Student: The target is reactive intermediate/imine deaminase: MDKQGIELPGAAKYGPYSAGVQSNGMFWLSGQIAVEFDDVKSQTQGALDKIDSLLKAANLSRDNICFAQILLADIDDFASMNEVYGSWIDSAEIKPARAAFAAAALPAGALVEIVVQGTR

The starting antibody Fv is: VH: EVQLVQSGAEVKKPGSSVKVSCKASGGFFSFDIFSWVRQAPGQGLEWMGGILPIYDLTNYAQKFQGRVTITADESTSTAYMELSSLRSEDTAVYYCARYYKTEKGDISASWGQGTLVTVSS VL: NFMLTQPHSVSESPGKTVTISCTRSSGDIGRYSLYWYQQRPGSAPTTVIYRGTKRASGVPDRFSGSIDSSSNSASLTISGLKTEDEADYYCQSPGDEPLAPVFGGGTKLTVL

Predicted complex (target, then binder):
Amino acid sequence: MDKQGIELPGAAKYGPYSAGVQSNGMFWLSGQIAVEFDDVKSQTQGALDKIDSLLKAANLSRDNICFAQILLADIDDFASMNEVYGSWIDSAEIKPARAAFAAAALPAGALVEIVVQGTR
Amino acid sequence: EVQLVQSGAEVKKPGSSVKVSCKASGGFFSFDIFSWVRQAPGQGLEWMGGILPIYDLTNYAQKFQGRVTITADESTSTAYMELSSLRSEDTAVYYCARYYKTEKGDISASWGQGTLVTVSS
Amino acid sequence: NFMLTQPHSVSESPGKTVTISCTRSSGDIGRYSLYWYQQRPGSAPTTVIYRGTKRASGVPDRFSGSIDSSSNSASLTISGLKTEDEADYYCQSPGDEPLAPVFGGGTKLTVL
């Protein structure tokens, strides 16, 4: 079994899940949030920066992402989120498939949560 | 309305442990960040650690790593902080703080009343 | 990580206005959440300001928060000072590590 965790260095401890998992050329990252910031654009960029860090820890890049889920606290924030996401993914050869939708609630009062998965 | 009620004051001997509770009411307990902060006499606020219950995600200040354990019980909406190997310099008031979502969608903070822990022989 | 620096103490007469500063050592202070807490002697902290400028429920409108990008600082302004405003005041922002807040050192306000 070649299943391996993907982690960032730091003092934070996760409960019954991993920050990311990779196996057989595929990977899955837990949803990322950035509630340290006040607004949806900053939270989107912060979540994407955390995704970049996890990808780098696994020797992966944005080009390896096949699917992205974007969870919003308020669907009216879609255009603001999409401006930041669009700039971030613009460098990819093939843009990931994507779903975006509003959730009833997000952890820690987050305005946006981003989940990615893909393959080498 | 968000409220936090902590367990009562404790007197402890050096080398023992203390477990302080913080019962939350209002809001959605599991989605909120809970932070434990202590204040020694005449001193400022010192962060010890925190938890986000939905993920059982914890983090601790380096100073307390190995001595502090923070947990949450979702069924009772209660956060706990346990500090072991107590020393006299651990004498302080221990606070819990909760970062919660207001009706307007902003994140505000609420504080418990504090728990005095006295460590003496 | 960053630091939040506050003056150790400030004082002012009843009825006057006082401003307490909170300077962030790195990163744009205006991008992050910013809290102000009041702690009266013998009491727990209470939230006065959240999100840099917003008053918590029950806080008089003579308390206000502001952000100054040019000095990378936040300010708590208290007008019409009353003797019950005598307290320690702390600023706080989320830190770089998950769940880890950064507190200022606190400012003792004396109302003379």

Tutor: All structures and outcomes here are computed predictions, not assay measurements.

Student: Numbering each chain sequentially, should light-chain Tyr32Pro bind worse than its parent, the starting design?

Tutor: Yes, it is predicted to bind worse, so the parent stays. In CDR-L1, Tyr32 rests against target Phe37, whereas the proline cannot be placed reliably. Losing the aromatic ring and constraining the backbone could both contribute.

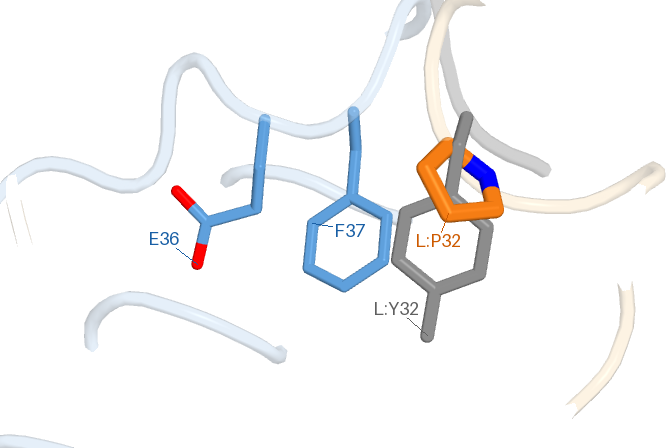
Light-chain Tyr32Pro beside target Glu36 and Phe37, with the old side chain gray, the new one orange and target residues blue. Here and below, any dashes link polar atoms that lie close in one sampled model; the description keeps to bonds found in a majority of the models.

Student: Is binding preserved with heavy-chain Thr58Ile?

Tutor: Yes, predicted binding is essentially preserved, and the parent is unchanged. Thr58 in CDR-H2 makes a backbone-to-backbone hydrogen bond with target Lys13. Isoleucine has no consistent contact, but light-chain Arg51 gains a salt bridge to target Asp38, perhaps offsetting the loss.

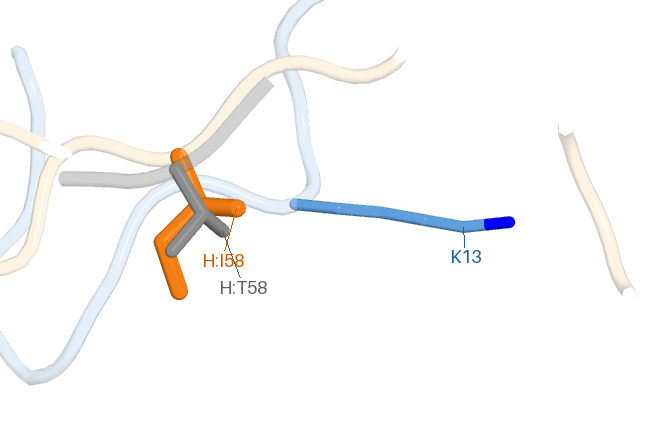
Heavy-chain Thr58Ile beside target Lys13.

Student: Up, down or flat: binding after light-chain Arg31Trp?

Tutor: Down in the prediction, so Arg31 stays. This CDR-L1 arginine lies against target Phe37, hydrogen-bonds to target Ser42 and pairs backbones with target Asp38. Tryptophan's placement is uncertain, but a rigid ring may be a poor replacement for a flexible, polar-tipped side chain.

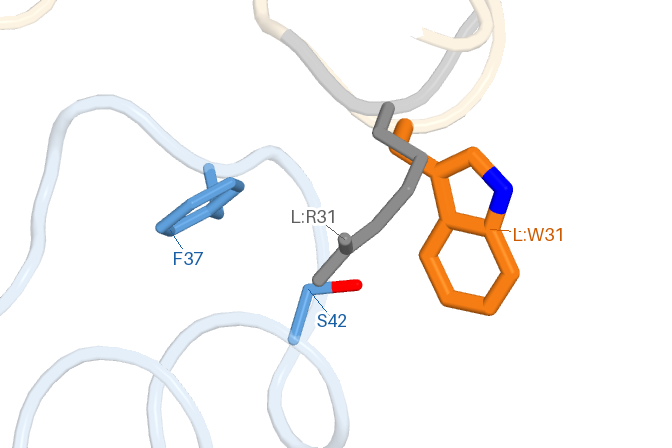
Light-chain Arg31Trp near target Phe37 and Ser42.

Student: Should heavy-chain Tyr55Leu bind worse than the parent?

Tutor: No, it is expected to bind better, and becomes the parent. In CDR-H2, both residues pack against target Tyr17 and Pro107. Tyrosine's hydrogen bonds to target Glu113 and the Gly15 backbone give way to one from leucine's backbone to target Tyr17. A smaller hydrophobic side chain may let the loop settle more comfortably.

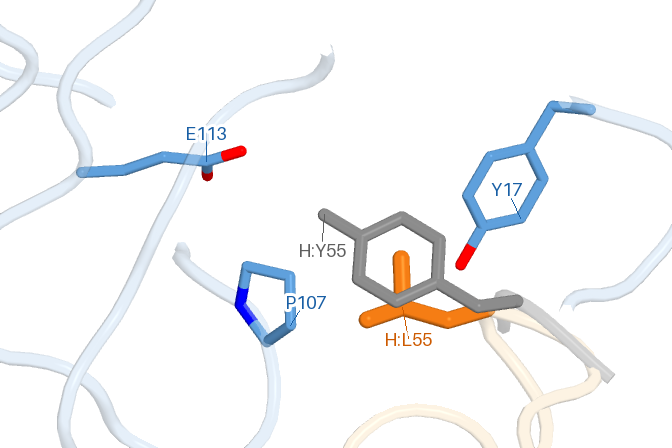
Heavy-chain Tyr55Leu among target Tyr17, Pro107 and Glu113.

Student: Does binding hold up with light-chain Pro98Met?

Tutor: Yes, modelled binding is about the same, so proline remains. This CDR-L3 residue has no persistent contact in the current parent. Methionine reaches target Ile33, and heavy-chain Leu57 gains packing against target Ala12, without evident benefit.

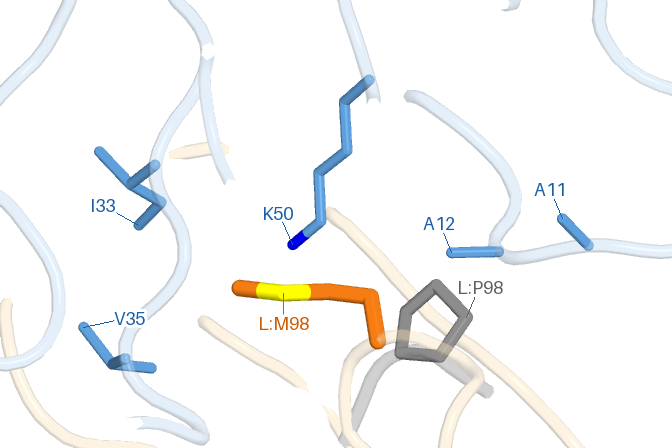
Light-chain Pro98Met with target Ala11, Ala12, Ile33, Val35 and Lys50.

Student: Is binding up, down or flat after light-chain Ser33Lys?

Tutor: Predicted binding goes up, making this the parent. Lysine keeps serine's backbone bond from CDR-L1 to target Glu36 and adds hydrogen bonds to the backbone of target Val35 and Phe37. Its reach and positive charge plausibly suit this acidic loop. The gain comes despite heavy-chain Leu55 losing its packing against target Tyr17.

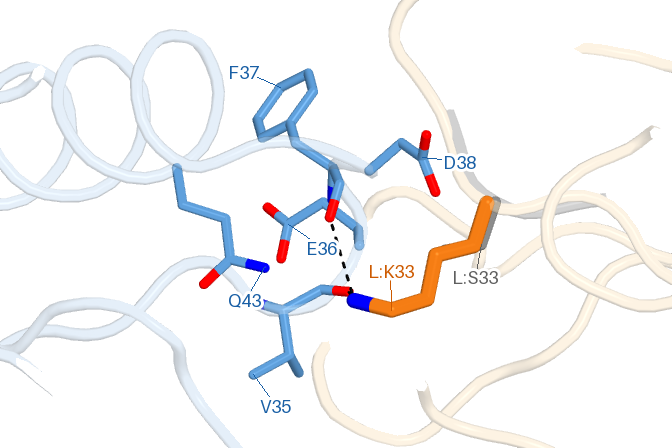
Light-chain Ser33Lys beside target Val35, Glu36, Phe37, Asp38 and Gln43.

Student: On this new parent, should light-chain Pro98Met weaken binding?

Tutor: No, it is again predicted to bind about as well, and is not kept. Proline's contact here with target Ala12 is exchanged for methionine's with target Ile33, while heavy-chain Leu57 picks up packing on that alanine. Heavy-chain Leu55 and Asn59 lose hydrogen bonds that this parent makes to the backbone of target Gly15 and Ala12, respectively. The changes may cancel out.

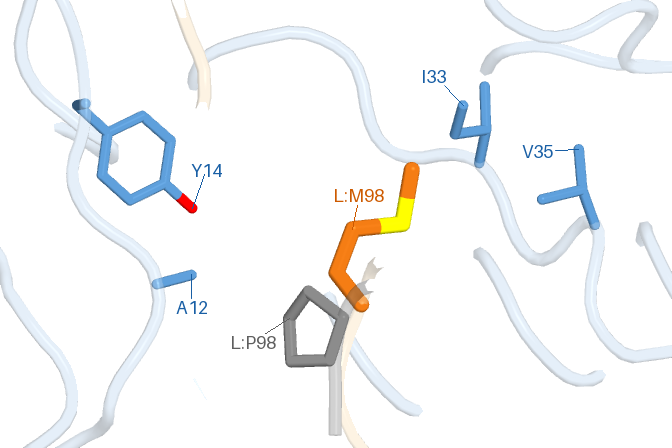
Light-chain Pro98Met with target Ala12, Tyr14, Ile33 and Val35.

Student: Is binding preserved in the heavy-chain Thr58Trp trial?

Tutor: Yes, computed binding is essentially unchanged, so threonine stays. Tryptophan retains the backbone bond to target Lys13 and also leans against that residue. However, the same heavy-chain Leu55 and Asn59 hydrogen bonds disappear, possibly negating the extra packing.

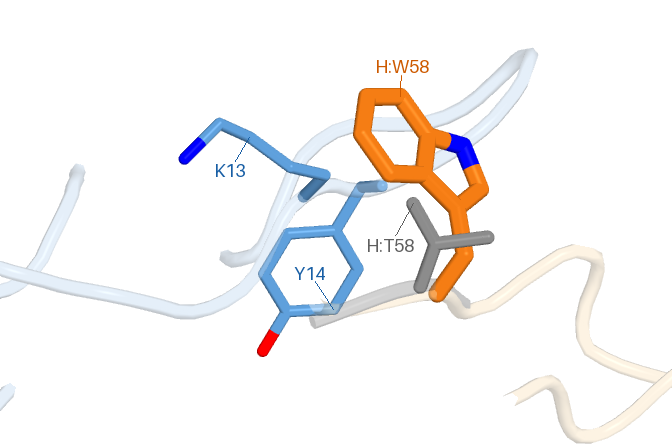
Heavy-chain Thr58Trp beside target Lys13 and Tyr14.

Student: Up, down or flat after light-chain Lys33Asp?

Tutor: Predicted binding is far down, and lysine is retained. Aspartate keeps the backbone bond with target Glu36 but loses lysine's bonds to target Val35 and Phe37. Light-chain Arg51 also loses its salt bridge to target Asp38, though heavy-chain Leu55 regains packing against target Tyr17. A carboxylate cannot donate hydrogen bonds and is probably repelled by this acidic loop, which fits lysine doing better than neutral serine.

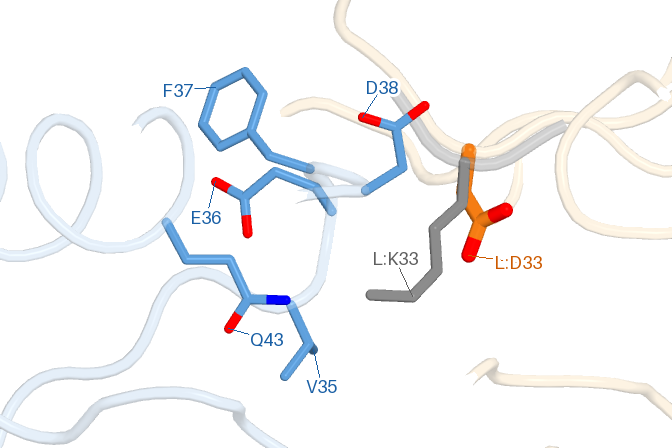
Light-chain Lys33Asp beside target Val35, Glu36, Phe37, Asp38 and Gln43.

Student: Should heavy-chain Thr58Ser bind worse than the parent?

Tutor: No, similar binding is expected, and the parent stands. Serine keeps the backbone bond to target Lys13, although heavy-chain Leu55 loses its own to target Gly15. With isoleucine and tryptophan also tolerated, the side chain at heavy-chain position 58 seems to matter little.

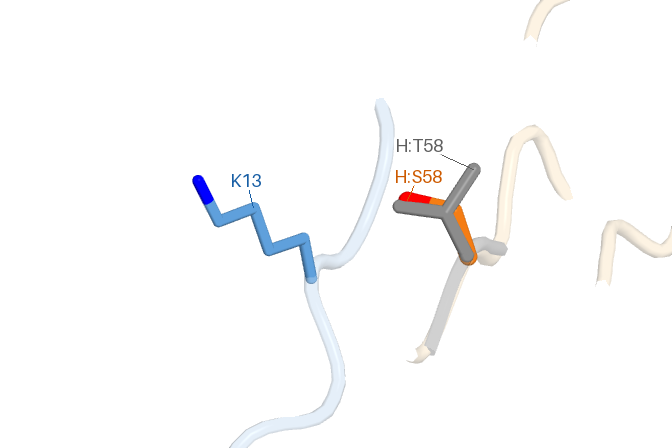
Heavy-chain Thr58Ser beside target Lys13.

Student: Is binding maintained with light-chain Tyr32Phe?

Tutor: Yes, it is essentially maintained in the prediction, and tyrosine stays. Both rings sit against target Glu36 and Phe37. Alongside the proline trial, this suggests that the ring is useful and the hydroxyl dispensable.

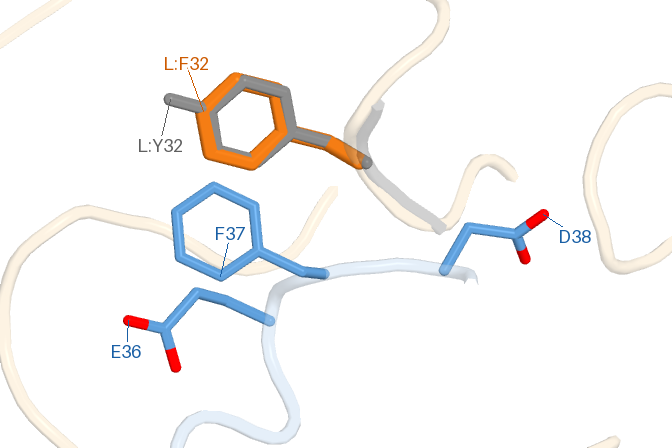
Light-chain Tyr32Phe near target Glu36, Phe37 and Asp38.

Student: Does binding go up, go down or stay flat with heavy-chain Ile107Val?

Tutor: Up, as modelled, and this becomes the parent. Either CDR-H3 side chain packs against target Gly109. Meanwhile, heavy-chain Asn59 and light-chain Lys33 lose hydrogen bonds to the backbone of target Ala12 and Phe37, respectively. Valine is a little smaller, but the contacts do not explain the improvement.

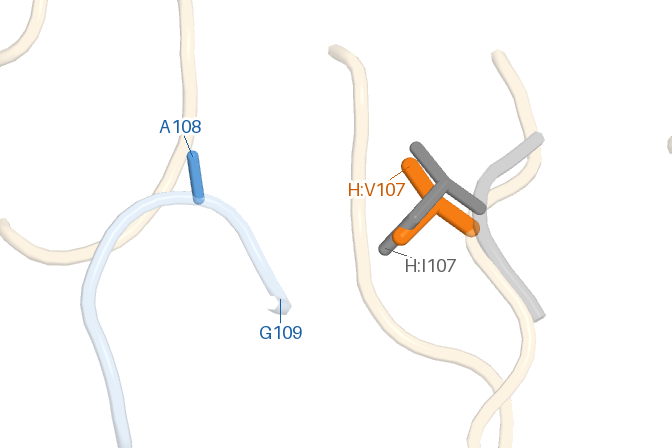
Heavy-chain Ile107Val beside target Ala108 and Gly109.

Student: Should the heavy-chain Phe28Arg substitution make binding worse?

Tutor: No, it is predicted to improve binding, and is carried forward. Phe28 in CDR-H1 makes no lasting target contact, and arginine only grazes target Ala104 and Ala105. Heavy-chain Asn59 recovers its bond to the target Ala12 backbone. A polar residue may suit the interface's edge, though such faint contact leaves the cause uncertain.

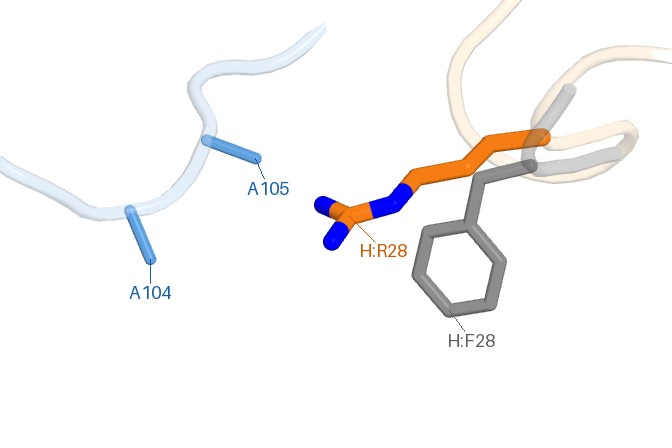
Heavy-chain Phe28Arg near target Ala104 and Ala105.

Student: Is binding preserved with heavy-chain Leu52Phe?

Tutor: No, predicted binding is greatly reduced, so leucine stays. In CDR-H2 it nestles against target Ala108, and phenylalanine reaches target Pro107 as well. But heavy-chain Phe31 and Ile54 lose their packing against target Ala105 and Pro107, respectively, and heavy-chain Leu55 loses its backbone bond to target Tyr17. The larger ring probably pushes its neighbours out of place.

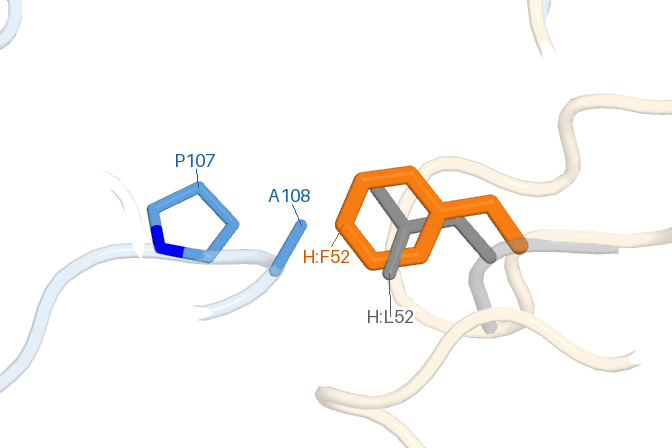
Heavy-chain Leu52Phe beside target Pro107 and Ala108.

Student: Which design is best overall?

Tutor: The one combining heavy-chain Phe28Arg, Tyr55Leu and Ile107Val with light-chain Ser33Lys. It is predicted to bind far better than the start, with a confidently modelled interface.

Its sequence is: VH: EVQLVQSGAEVKKPGSSVKVSCKASGGRFSFDIFSWVRQAPGQGLEWMGGILPILDLTNYAQKFQGRVTITADESTSTAYMELSSLRSEDTAVYYCARYYKTEKGDVSASWGQGTLVTVSS VL: NFMLTQPHSVSESPGKTVTISCTRSSGDIGRYKLYWYQQRPGSAPTTVIYRGTKRASGVPDRFSGSIDSSSNSASLTISGLKTEDEADYYCQSPGDEPLAPVFGGGTKLTVL

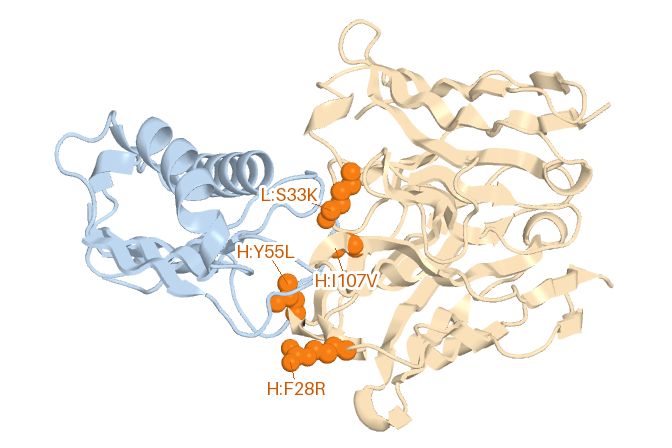
The whole final complex, with the target pale blue, the binder pale orange and side chains that differ from the start as orange spheres.

Student: What does this target want from a binder?

Tutor: The predictions favor closely fitted hydrophobic side chains against the target loop from Ala105 to Gly109, supplied by heavy-chain Phe31, Ile33, Leu52, Ile54, Leu55 and Val107. The smaller option tried does better at heavy-chain positions 52, 55 and 107, and arginine is preferred to phenylalanine at the peripheral position 28.

Heavy-chain residues 55 to 59 follow the target from Ala12 to Tyr17, largely through backbone hydrogen bonds. Heavy-chain position 58 tolerates varied side chains, and light-chain position 98 accepts proline or methionine.

Around the acidic target loop from Val35 to Asp38, the predictions favor light-chain Arg31, an aromatic ring at 32 and Lys33, with light-chain Arg51 providing a salt bridge. They argue against tryptophan, proline and aspartate at light-chain positions 31, 32 and 33, respectively, and against a bulky ring at heavy-chain position 52.